Tuning a minibinder against a DUF3501 protein

A methionine on one of the target's helices, with glutamates nearby, gives this site a greasy patch in acidic surroundings. The target is a DUF3501 domain-containing protein from Actinomycetota, and the binder has 65 residues and three helices. Every structure and binding outcome here is computed, not measured.

Target sequence: MALQKNQQSKKEKKVNTNTPSSSRKLTLDDIADLRAYERERPDFRAHVIEVKRRRRLAIGEMLTIMFENRDTMRLQIQEMIRAEKLVTDEGVMEELKVYNPMIPMPGQLCATLFLELTSEDQVREWLPKLAGLEDSICIQLSDGSKVRGSIDAQHAAGLTRPDVTAAVHYLTFEFTEKQIEQFAFGPVSVLCDQPNYLEVAPFSDETRDELLTDLRP

Starting binder: SEEEFRRGLKAVRRLVFAAASLHDTMTDDQVERLFRNVVERARELGITDEEAVREEASRILGAAQ

The predicted pose of the binder on its target:
Amino acid sequence: MALQKNQQSKKEKKVNTNTPSSSRKLTLDDIADLRAYERERPDFRAHVIEVKRRRRLAIGEMLTIMFENRDTMRLQIQEMIRAEKLVTDEGVMEELKVYNPMIPMPGQLCATLFLELTSEDQVREWLPKLAGLEDSICIQLSDGSKVRGSIDAQHAAGLTRPDVTAAVHYLTFEFTEKQIEQFAFGPVSVLCDQPNYLEVAPFSDETRDELLTDLRP
Amino acid sequence: SEEEFRRGLKAVRRLVFAAASLHDTMTDDQVERLFRNVVERARELGITDEEAVREEASRILGAAQ
């Protein structure tokens, strides 16, 4: 019984990572309908809050970056469905299409970058200075090399106007196998190298270990 | 158009949810700043009814918090 229990625990762990890299994406079957979601919501939200704690970093005083995974994107989708009371497969498929690209495949990290200017004085001072901020985020590896985040054209068109506060950016970081090895070796930092906002945030060991699960198969 | 309006409102909702997901709680100043950002984003997408946008943002934020 103890031996079988240990094997079942290992199989369940491997079955939880048994989703092949190409199928980390969510499908209709992964999305609970409204009533089922209400039942699981308290426990699911509590779980994802802990996932986010391991994945969130402050980059200076005004930027927060949060590295997304399947669980954080499922929360986003389920909360949108709940708020909009979506009951059709077509409505749910629309949300899946938007958020699935933010689920990292092996070799990727995907992140939400949030610029938080909390006063009119900060907006007036900083908004003109931070043009191009979304192109200025990179991960610096133990050998000093950098992996730069990028956004797709859809998000760039809506987010890069210099006269408007861009609150949220969606970034993808692409790693080579050598870069994954350097990430695993550590130390590793996320940084902003925008000339008006030069800031560095080192990854804790806990965060680095968490994000290695995205980068590896 | 009606399709452009619906697309714009969806973008507003996504912005509010993204901001809400990054905080355990938001201060009144953070909420007002978020709503100004949401209003500006909606204006970029052709939605000029600020009061309607703020009502929607408030509804979504309440659901997310």

Each round makes a substitution in the parent, the best design so far. Target residues are always marked as such, and all others belong to the binder.

Problem 1. R14, on the first helix, lies against target M80, V98 and Y99 and forms a salt bridge with target E95. What is the verdict on R14E?

Solution. Predicted to be detrimental, so the parent stays. The variant cannot be placed on the target with confidence. A likely reason is that glutamate puts a negative charge beside target E95 and offers less chain to cover the hydrophobic residues.

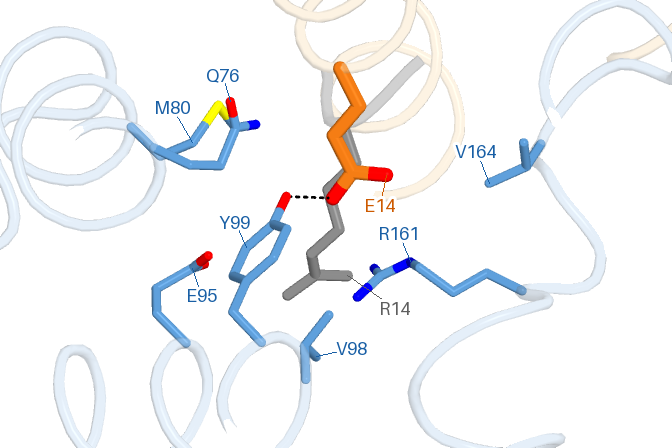
R14E near target M80, E95, V98 and Y99, with the old side chain gray, the new one orange and target residues blue. In every panel, a dashed line is a polar contact in that particular model; the description keeps to bonds found in a majority of the models.

Problem 2. K10, a turn earlier, rests on target E84 and pairs with the charges of target E84 and E95. Suppose K10Y were present. How would binding fare?

Solution. About as well as before, by prediction, and the parent is kept. Tyrosine meets target M80 and hydrogen-bonds to target E95, while R14 loses its salt bridge. The new contacts may roughly repay the lost charge pairs.

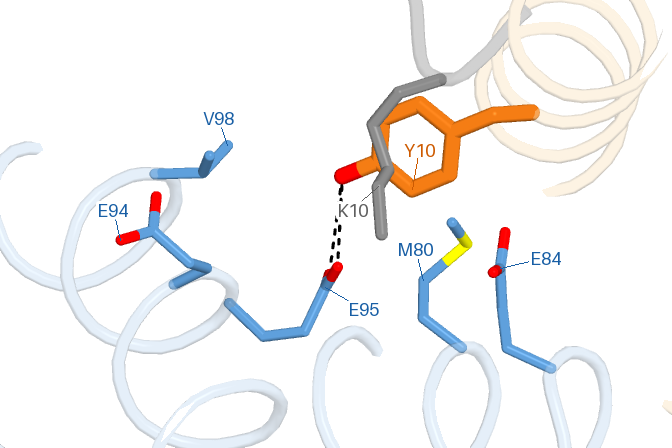
K10Y with target M80, E84 and E95.

Problem 3. E44, on the second helix, touches target V164 and forms a salt bridge with target R161. Would passing over E44Q mean missing a better binder?

Solution. No, predicted binding is about the same, and the parent stands. Glutamine only grazes target D163, V164 and T165, which suggests that the salt bridge adds little.

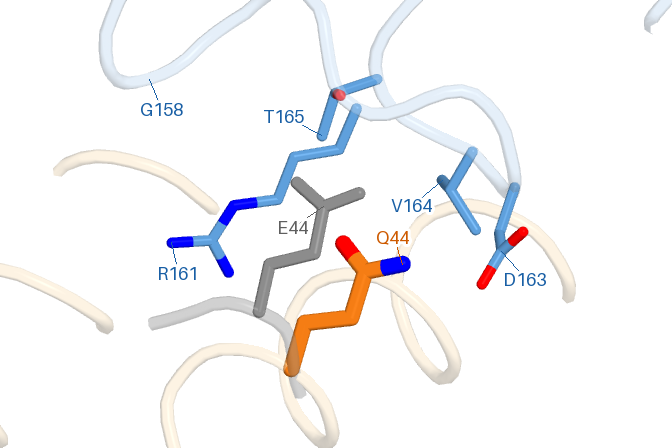
E44Q beside target R161, D163, V164 and T165.

Problem 4. R33, on the second helix, lies along target L117, T118 and V123 and hydrogen-bonds to the backbone of target L117. Does R33A help or harm binding?

Solution. It is predicted to be highly advantageous, and this variant becomes the parent. Alanine touches only target T118. Elsewhere, D24 gains a salt bridge with target R53 and R41 a hydrogen bond to the backbone of target P162, though R36 loses its salt bridge with target E120. Removing a bulky side chain may let the binder settle better against the target's loops.

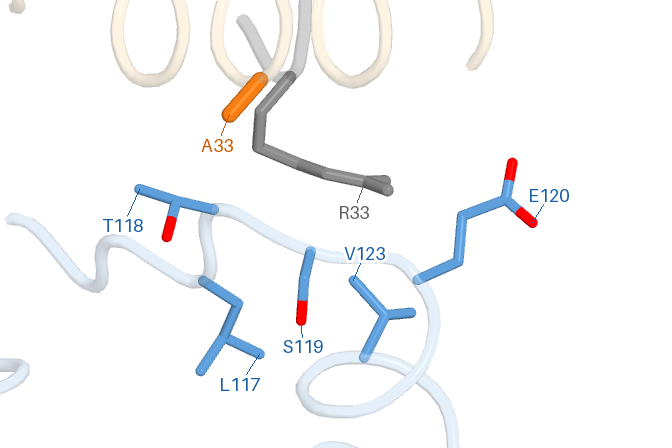
R33A facing target L117, T118 and V123.

Problem 5. A64, near the end of the third helix, hydrogen-bonds through its backbone to target R45. Might you tell me whether A64S changes the strength of binding?

Solution. It gives a weaker predicted binder and is set aside. Serine merely brushes target R41, R45 and E79, and the backbone bond is gone. Serine favors helices less than alanine does, so the helix end may loosen.

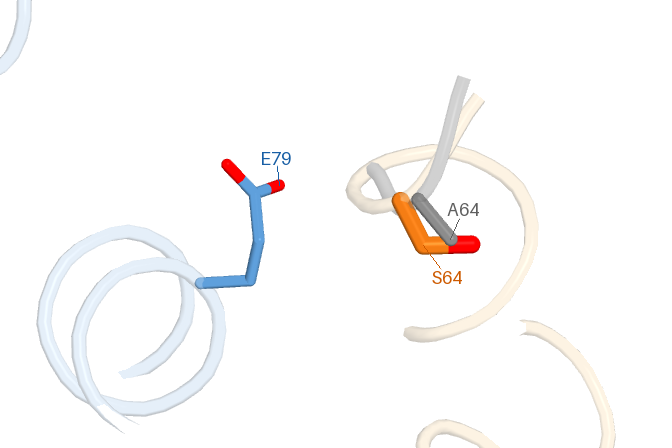
A64S with target E79.

Problem 6. In the parent carrying A33, E44 has no lasting contact with the target. Does an E44Q variant of this parent hold on more tightly?

Solution. Seemingly not; its modelled grip stays similar, and the parent is unchanged. Glutamine finds no steady partner either. The bridge from D24 to target R53 disappears without evident cost, so it is probably dispensable.

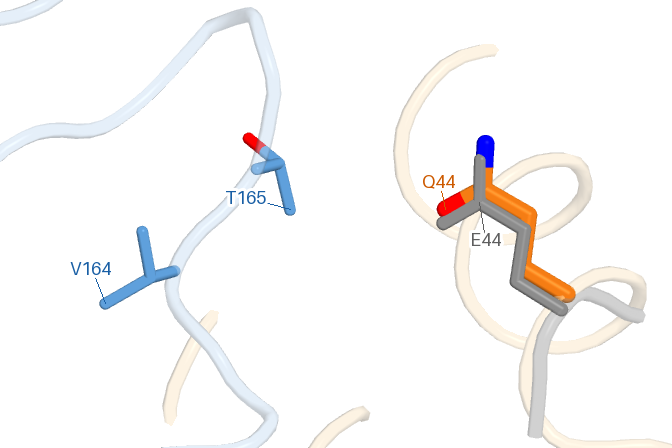
E44Q near target V164 and T165.

Problem 7. R14 still spans target M80, V98 and Y99 and pairs with target E95. What is the verdict on R14K?

Solution. Severely detrimental in the prediction, so arginine stays. Lysine keeps the salt bridge and touches target D163, but leaves the three hydrophobic residues, while K10 loses its bridge to target E84. Positive charge alone seems insufficient: arginine's reach and flat guanidinium group probably matter too.

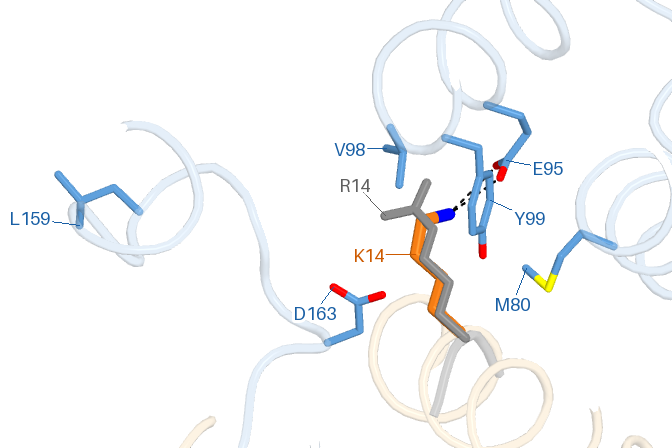
R14K among target M80, E95, V98, Y99 and D163.

Problem 8. A33 touches just target T118. Suppose A33I were present. Would this be a better or a poorer binder?

Solution. A poorer one, as modelled, and alanine is retained. Isoleucine reaches target L117, T118 and S119, but D24 loses its bridges to target R53 and R56, and R41 its bond to target P162. As with arginine here, extra bulk seems to buy local contact at the expense of the wider fit.

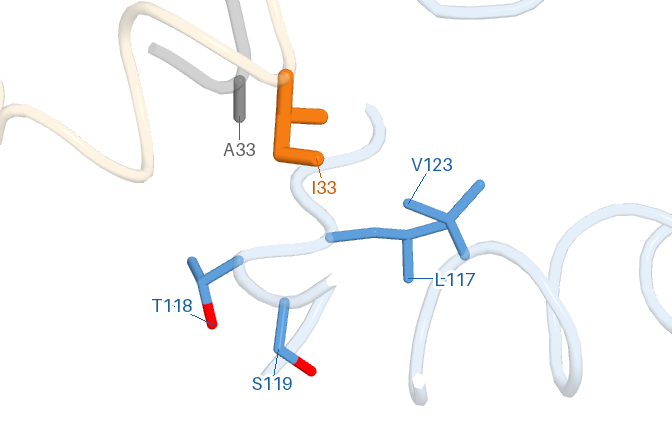
A33I against target L117, T118 and S119.

Problem 9. I60, on the third helix, makes only glancing contact with target A83. Would skipping I60L mean missing a better binder?

Solution. No, predicted binding declines, and the parent stays. Leucine touches target A83 just as lightly, and D29 gains a contact with target T118. These contacts do not explain the decline.

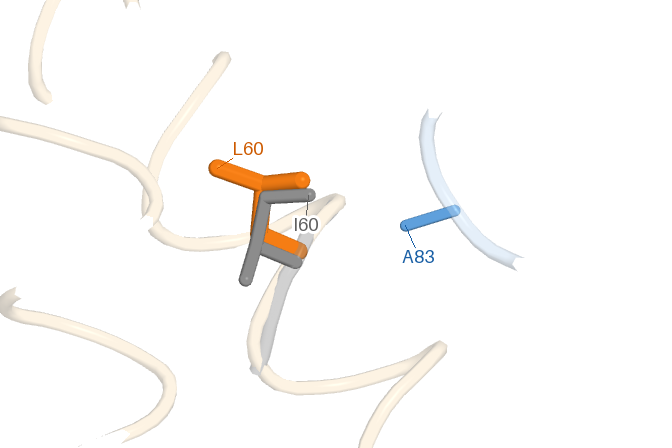
I60L near target A83.

Problem 10. L15, on the first helix, rests against target V168. Is L15W deleterious, advantageous or neutral?

Solution. It is predicted to be neutral and is not carried forward. Tryptophan lies on target L159 and hydrogen-bonds to its backbone. The binder shifts, K10 trades its bridge with target E84 for one with target E94, and A33 leaves target T118. The large ring appears to be accommodated by a rearrangement whose gains and losses cancel.

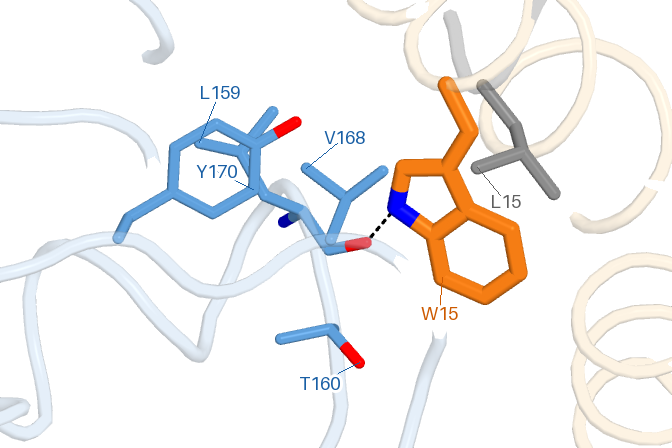
L15W with target L159, V168 and Y170.

Problem 11. F17, on the first helix, covers target E79, M80 and A83. I was wondering what F17Y does to binding.

Solution. It makes a far weaker predicted binder, and the parent is kept. Tyrosine retains those contacts and adds a hydrogen bond to the backbone of target E79. However, R13 leaves target M80, and K10 switches from target E84 to target E94. Fitting a hydroxyl onto the rigid ring may displace the helix.

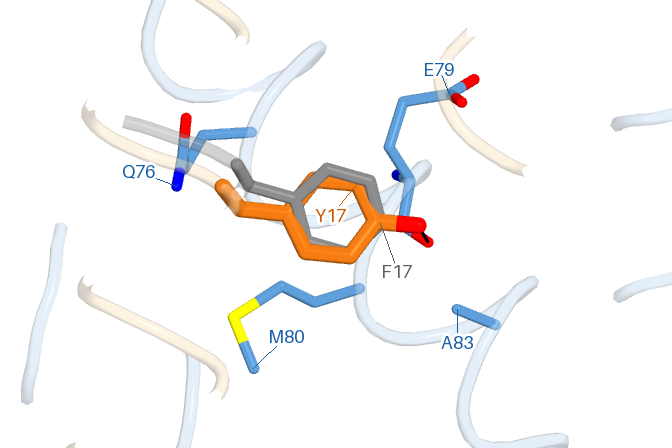
F17Y against target E79, M80 and A83.

Problem 12. Q30, on the second helix, touches target E116 and hydrogen-bonds to it. Does the Q30F variant hold on more tightly?

Solution. Seemingly not; its computed grip loosens, so glutamine stays. Phenylalanine lies against target F114 and E116 but cannot supply the hydrogen bond. Placing a nonpolar ring beside a carboxylate probably costs more than the aromatic contact returns.

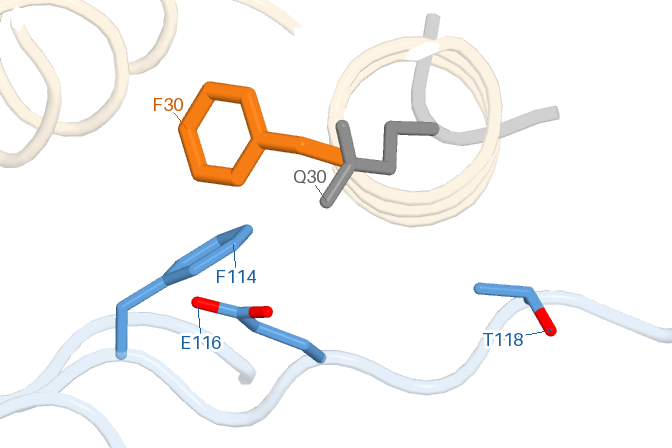
Q30F beside target F114 and E116.

Problem 13. R14 combines a salt bridge to target E95 with contacts to target M80, V98 and Y99. What is the verdict on R14L?

Solution. Predicted to be severely detrimental, leaving the parent in place. No reliable bound arrangement emerges. Leucine is hydrophobic but short and uncharged. Together with glutamate and lysine, it suggests that this position needs arginine's charge and shape at once.

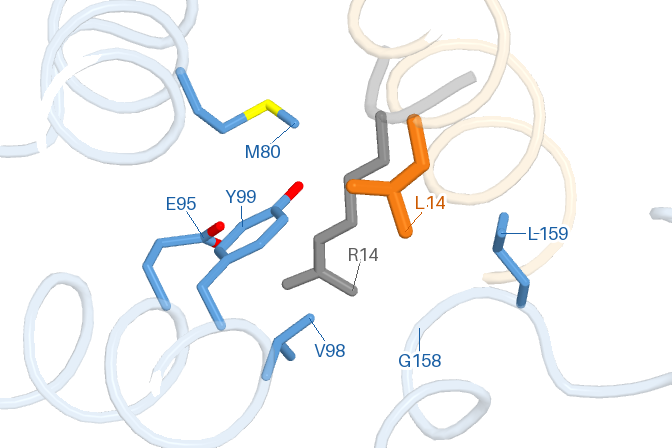
R14L near target M80, E95, V98 and Y99.

Problem 14. F17 sets its ring on target E79, M80 and A83. Suppose F17M were present. How would the binder compare?

Solution. It is expected to bind better, and it becomes the parent. Methionine keeps target E79 and M80 but gives up target A83. The backbone of Q65 gains a hydrogen bond to target R41, and D24 loses its bridge to target R53. A slim, flexible side chain may fit this patch more easily than either aromatic ring.

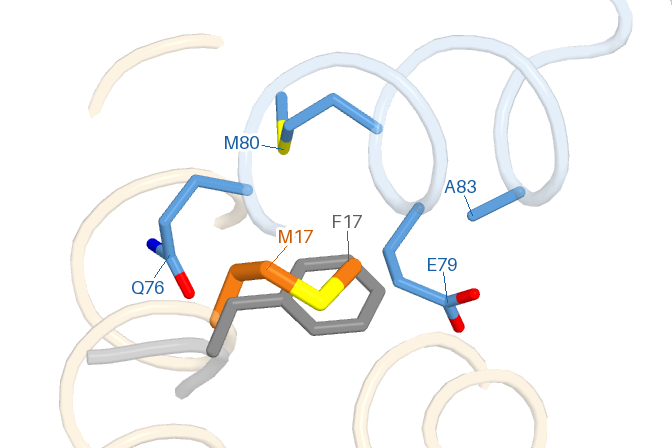
F17M with target E79, M80 and A83.

Problem 15. F35, on the second helix, has no persistent contact with the target. Would leaving out F35Y mean missing a better binder?

Solution. No, it is predicted to bind about the same, and the parent stands. Tyrosine also stays clear of the target, which probably explains the tolerance. The hydrogen bonds from Q30 to target E116 and from Q65 to target R41 drop out without apparent penalty.

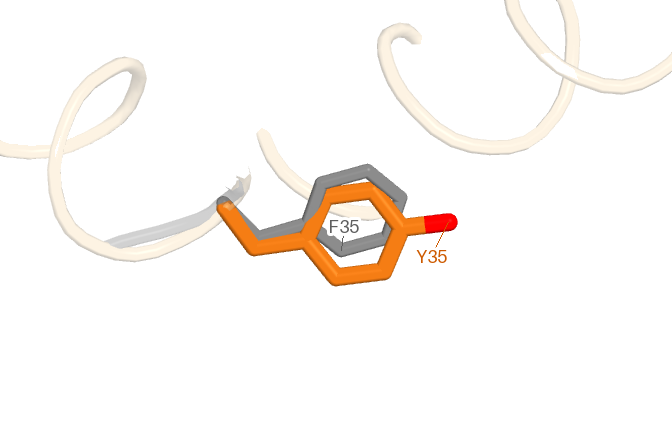
F35Y, with no target residue near enough to be drawn.

The best design overall carries R33A and F17M. It is predicted to bind far better than the starting binder, with a confidently modelled interface.

Final binder: SEEEFRRGLKAVRRLVMAAASLHDTMTDDQVEALFRNVVERARELGITDEEAVREEASRILGAAQ

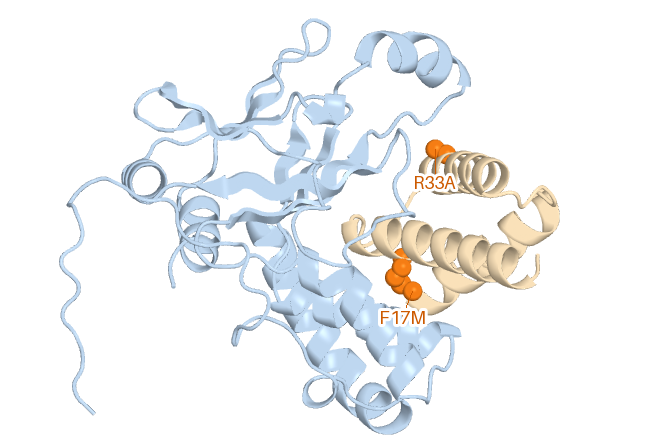
The final complex, with the target pale blue, the binder pale orange and side chains that differ from the start as orange spheres.

The predictions favor a first helix anchored by arginine at 14, which covers target M80, V98 and Y99 while pairing with target E94 and E95. They favor flexible, nonpolar methionine at 17, against target E79 and M80. In the final model, K10 and R13 also pair with target E84, and A19 and L22 lie on target F114, though of these only position 10 is varied here, and it tolerates tyrosine.

On the second helix, the predictions prefer small alanine at 33, beside target T118, and polar glutamine at 30, facing target E116. On the third, they prefer isoleucine at 60 and alanine at 64, where the binder's backbone meets target R41 and R45. Positions 15, 35 and 44 accept the substitutions tried without predicted gain.

The changes to avoid, by these predictions, are glutamate, lysine or leucine at 14, tyrosine at 17, phenylalanine at 30, bulk at 33, leucine at 60 and serine at 64. An added contact seems to help only if the rest of the binder can still sit well on the target.